The target is a DUF4248 domain-containing protein from Flavobacteriia.

Target sequence: MYRIVIYPSDIVILTGKSESYARKEIQNLKKELDKKPCQKVTIKEYCVYYGFDLHEVTAVLSKFEIKQAS

Starting antibody Fv, with heavy (HC) and light (LC) chains each numbered sequentially: VH: EVQLLESGGGLVQPGGSLRLSCAASGFIFSFYRASWVRQAPGKGLEWVSSISLTGGDTYYADSVKGRFTISRDNSKNTLYLQMNSLRAEDTAVYYCARLVRDAFVGDFFMDVWGQGTTVTVSS VL: QAVLTQPASLSASPGASASLTCTLRSGLNVGDNAIYWYQQKPGSPPQYLLRYQSDSIKQQGSGVPSRFSGSKDASANAGILLISGLQSEDEADYYCMIYHDDALVFGGGTKLTVL

All structures and binding outcomes described here are computed predictions, not measurements.

HC R33, in CDR-H1, lies against target E32 and forms a salt bridge with it. Does predicted binding rise after HC R33->S?

No, it falls sharply, and the starting design remains the parent sequence. The variant cannot be placed reliably on the target, so its contacts are unknown. Serine is short and uncharged, which makes loss of the salt bridge the likely cause.

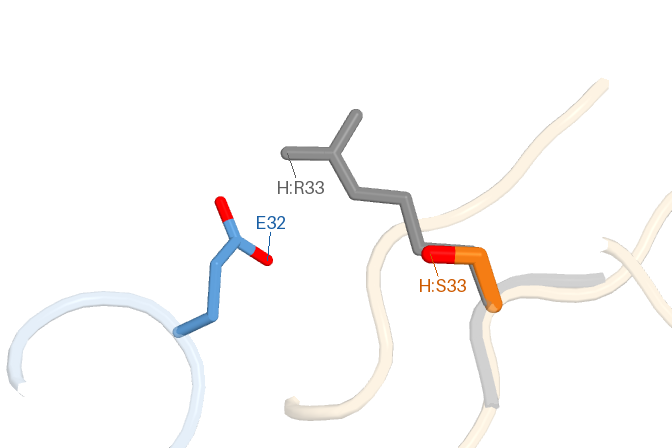
HC R33->S beside target E32, with the old side chain in gray, the new one in orange and the target in blue. Each close-up shows one of several predicted models, with close polar atoms joined by dashes; the description keeps to bonds found in a majority of the models.

HC V100, in CDR-H3, rests on target Y50. Would you estimate that HC V100->Q strengthens, weakens or preserves binding?

It strengthens it greatly, by this prediction, and joins the parent sequence. Glutamine donates a hydrogen bond to the backbone of target Y49, which valine's side chain cannot do. Elsewhere, HC F31 reaches target L33, and the HC G106 backbone bonds to target Y21.

These gains apparently outweigh several costs. Target E32 loses its packing with HC R33 and its hydrogen bond to the HC L53 backbone, and now lies near the like-charged HC D57. HC Y32 also loses touch with target V48.

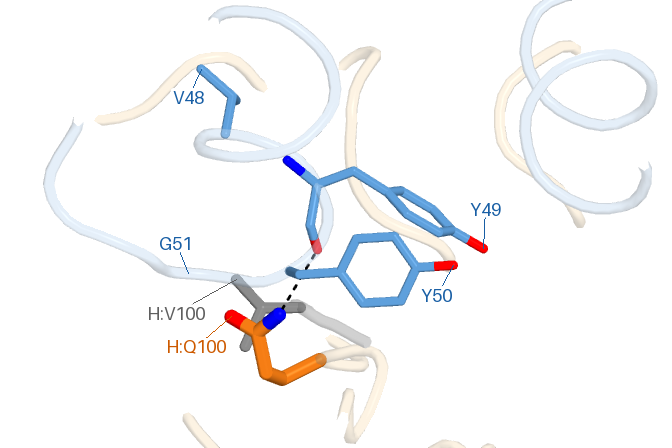
HC V100->Q with target V48, Y49, Y50 and G51.

HC F104, in CDR-H3, touches target T15 and F52, and its backbone bonds to target K17. Is the binder expected to attach better after HC F104->Y?

No, it is predicted to attach far less well, so phenylalanine stays. Tyrosine keeps the contacts with target T15 and K17 but loses F52. HC Y32 regains target V48, while the bond from HC G106 to target Y21 disappears. In this parent sequence, accommodating the extra hydroxyl may shift the loop.

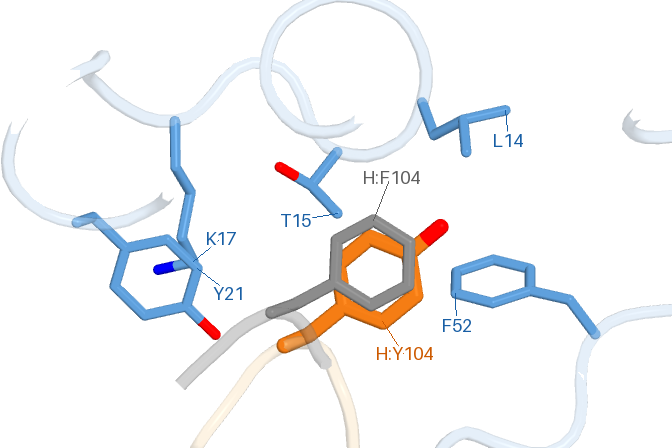
HC F104->Y with target L14, T15, K17, Y21 and F52.

HC F31, in CDR-H1, sits against target L33, E45 and V48. How would you tag the HC F31->M variant: better, worse or tie?

Better, as modelled, and the mutation is kept. Methionine touches the same three residues, and HC Y32 returns to target V48. A flexible hydrophobic chain may fit this helical surface more easily than phenylalanine's rigid ring.

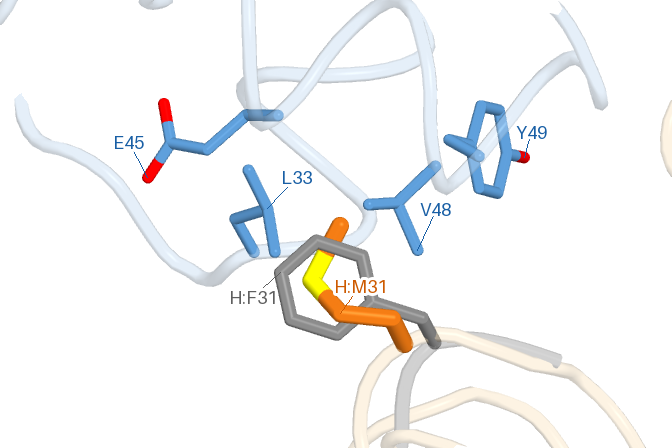
HC F31->M with target L33, E45, V48 and Y49.

Next door in CDR-H1, HC Y32 leans on target V48. Can you determine whether computed binding rises after HC Y32->K?

Yes, it rises, and lysine enters the parent sequence. It forms a hydrogen bond to the backbone of target V48. HC I28 now meets that same valine, and HC Q100 adds a bond to the target Y50 backbone. Lysine's long reach and terminal amine probably suit the backbone carbonyls available near the end of this target helix.

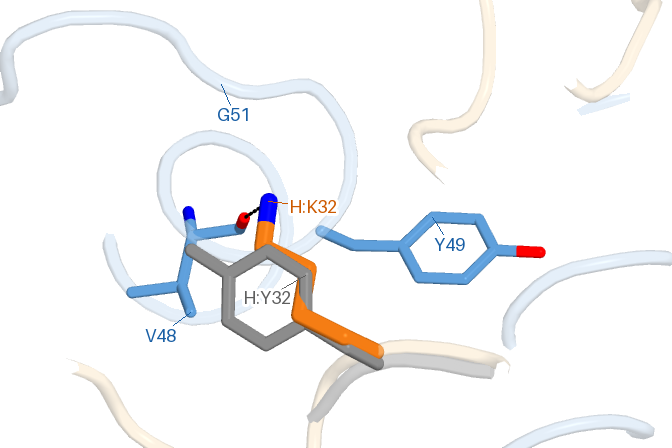
HC Y32->K with target V48, Y49 and G51.

HC A103, in CDR-H3, nestles against target Y50 and F52, with a backbone hydrogen bond to target Y21. What is your best estimate: does HC A103->P strengthen, weaken or preserve binding?

The prediction is that it preserves it, and alanine stays. Proline makes the same contacts, although HC F104 slips off target F52. The loop seems to accept the compact ring without profiting from it.

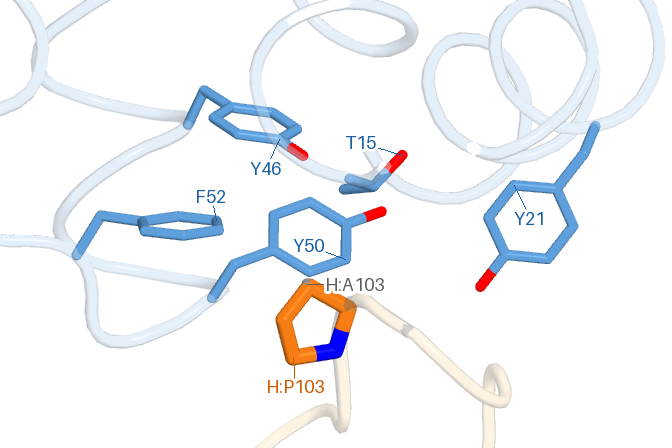
HC A103->P with target T15, Y21, Y46, Y50 and F52.

HC T54, in CDR-H2, only grazes target E32 and D34. Could you say whether the binder attaches better after HC T54->R?

No, it is modelled to attach about as before, leaving the parent sequence unchanged. Arginine lies against target L33 but forms no salt bridge with either acidic neighbour. Simply placing an opposite charge nearby appears to be insufficient.

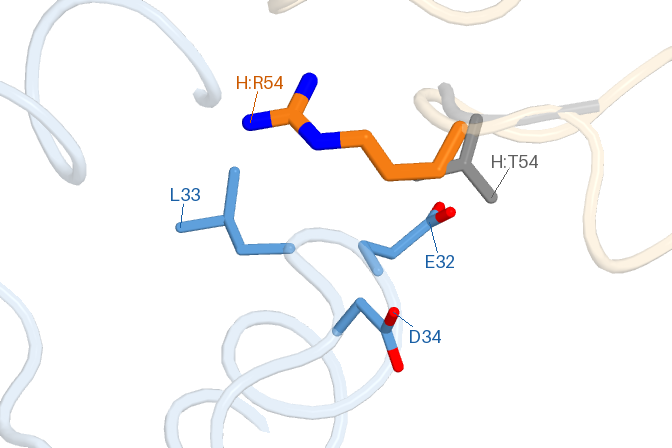
HC T54->R with target E32, L33 and D34.

HC D102, in CDR-H3, makes only glancing contact with target Y21 and Y50. Is HC D102->N better, worse or a tie?

A predicted tie, so aspartate remains. Asparagine just brushes target Y21. The HC V105 backbone gains a bond to that tyrosine, while HC F104 loses target F52. These shifts may offset each other, and the negative charge seems to matter little.

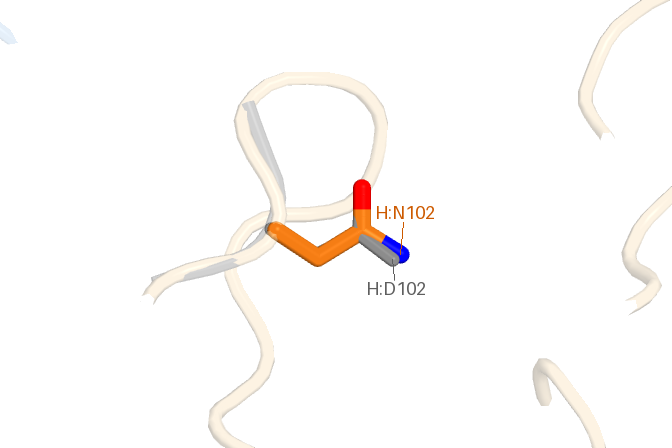
HC D102->N, with no target residue near enough to be drawn.

HC A103 sets its methyl group against target Y50 and F52 while its backbone bonds to target Y21. Does predicted binding rise after HC A103->G?

No, it falls, and alanine is retained. Glycine keeps the backbone bond but has no side chain to meet the two rings, and HC G106 loses its bond to target Y21. The missing packing and a more flexible loop probably both contribute.

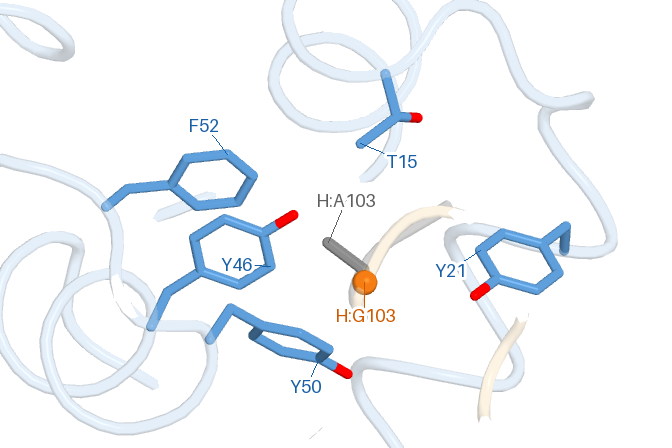
HC A103->G with target T15, Y21, Y46, Y50 and F52.

HC F104 still contacts target T15, K17 and F52, and the parent sequence now carries HC M31 and K32. In this setting, would you expect HC F104->Y to strengthen, weaken or preserve binding?

It preserves it, by this computed estimate, and the mutation is not kept. This time tyrosine retains its contacts with T15, K17 and F52 on the target, and the bond from HC G106 to target Y21 survives. The contrast with the earlier trial suggests that the hydroxyl's cost depends on how the rest of the binder is seated.

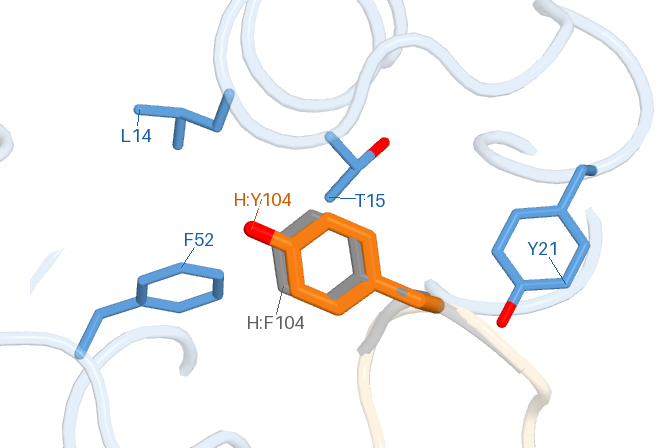
HC F104->Y with target L14, T15, Y21 and F52.

HC V105, in CDR-H3, lightly brushes target Y21. Does the binder attach better after HC V105->T?

No, it is predicted to attach about as before, so valine stays. Threonine has much the same shape and makes the same faint contact. Its hydroxyl gains no bond to the target, which may explain why the added polarity changes so little.

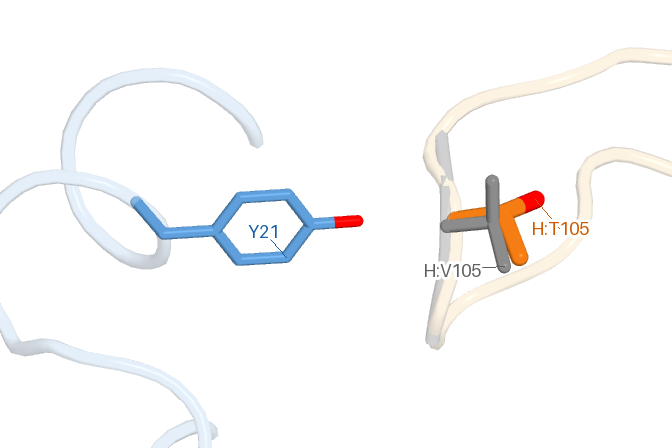
HC V105->T beside target Y21.

In the current parent sequence, HC M31 lies across target L33, E45, V48 and Y49. Which tag fits HC M31->Y: better, worse or tie?

A tie, as computed, and methionine remains. Tyrosine covers target L33, E45 and V48 and adds a hydrogen bond to E45, but no longer reaches Y49. The new bond may compensate for the ring's less adaptable fit, something phenylalanine has no hydroxyl to do.

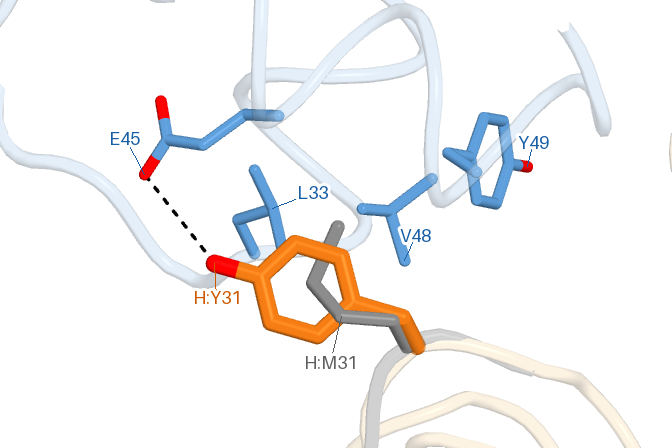
HC M31->Y with target L33, E45, V48 and Y49.

Back in CDR-H2, HC T54 sits just within reach of target E32 and D34. Does modelled binding rise after HC T54->Y?

No, it stays flat, and the parent sequence keeps threonine. Tyrosine settles onto target L33, but HC L53 loses its own contact with that leucine. One hydrophobic contact seems merely to replace another.

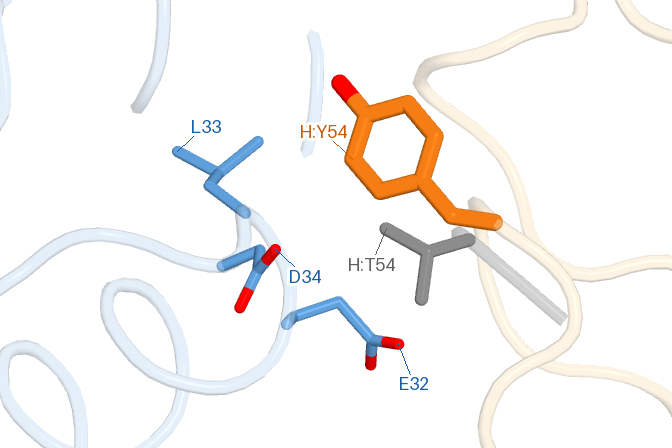
HC T54->Y with target E32, L33 and D34.

In CDR-H3, HC A103 meets the rings of target Y50 and F52 and bonds through its backbone to target Y21. By your estimate, does HC A103->W strengthen, weaken or preserve binding?

It weakens it, by this prediction, and the mutation is dropped. Tryptophan keeps alanine's contacts and also reaches target T15, while HC T54 gains target L33. However, HC F104 loses both target T15 and F52, and HC G106 loses its bond to target Y21. The bulky indole probably wins its contact by crowding out the neighbouring phenylalanine.

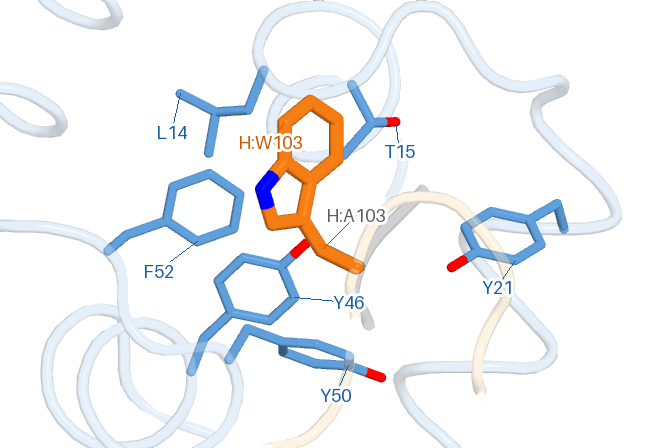
HC A103->W with target L14, T15, Y21, Y46, Y50 and F52.

HC A103 again starts in contact with target Y21, Y50 and F52. Could you say whether the binder attaches better after HC A103->V?

No, it is predicted to attach less well, so alanine stays. Valine makes the same contacts, but HC F104 leaves target F52 and the bond from HC G106 to target Y21 breaks. Even a small branched side chain may be enough to displace the loop. That bond is lost with glycine, tryptophan and valine yet survives with proline, suggesting that this position helps hold the loop in shape.

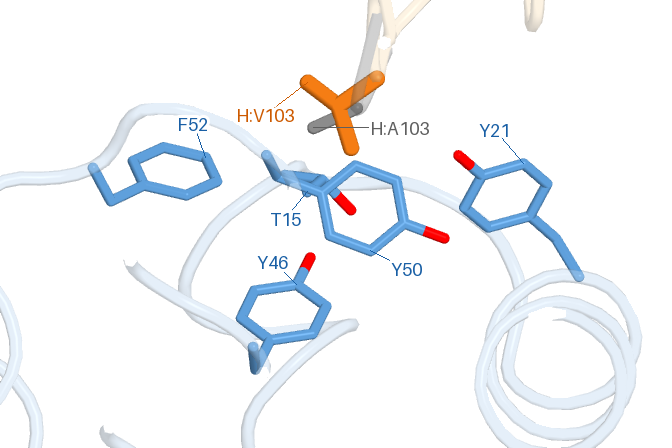
HC A103->V with target T15, Y21, Y46, Y50 and F52.

The best design overall carries HC V100->Q, HC F31->M and HC Y32->K. It is predicted to bind far better than the start, and its interface is modelled with confidence.

Final sequence: VH: EVQLLESGGGLVQPGGSLRLSCAASGFIFSMKRASWVRQAPGKGLEWVSSISLTGGDTYYADSVKGRFTISRDNSKNTLYLQMNSLRAEDTAVYYCARLQRDAFVGDFFMDVWGQGTTVTVSS VL: QAVLTQPASLSASPGASASLTCTLRSGLNVGDNAIYWYQQKPGSPPQYLLRYQSDSIKQQGSGVPSRFSGSKDASANAGILLISGLQSEDEADYYCMIYHDDALVFGGGTKLTVL

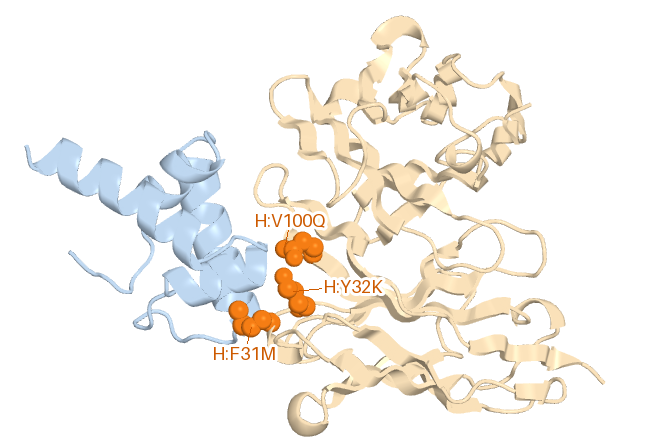
The final complex, with the target in pale blue, the binder in pale orange and the mutated side chains HC M31, K32 and Q100 as orange spheres.

The predictions favor a binder whose HC loops gather around the helix end at target V48, Y49 and Y50, with no LC residue in the modelled interface. Long hydrogen-bond donors, lysine at HC 32 and glutamine at HC 100, suit the target backbone there. Hydrophobic side chains cover the adjoining surface: HC I28, L53, F108 and a methionine at HC 31, where tyrosine does about as well. Two arginines meet the target's acids, HC R33 pairing with E32 and HC R101 with E25, although only the first is tested.

Near target T15, Y21 and F52, the predictions favor a compact alanine or proline at HC 103 and phenylalanine at HC 104. They argue against giving up the salt bridge at HC 33 and against glycine, valine or tryptophan at HC 103. Tyrosine at HC 104 is neutral in one setting and very costly in another. HC 54, 102 and 105 lie at the fringe of the interface, where the mutations tried bring no predicted gain.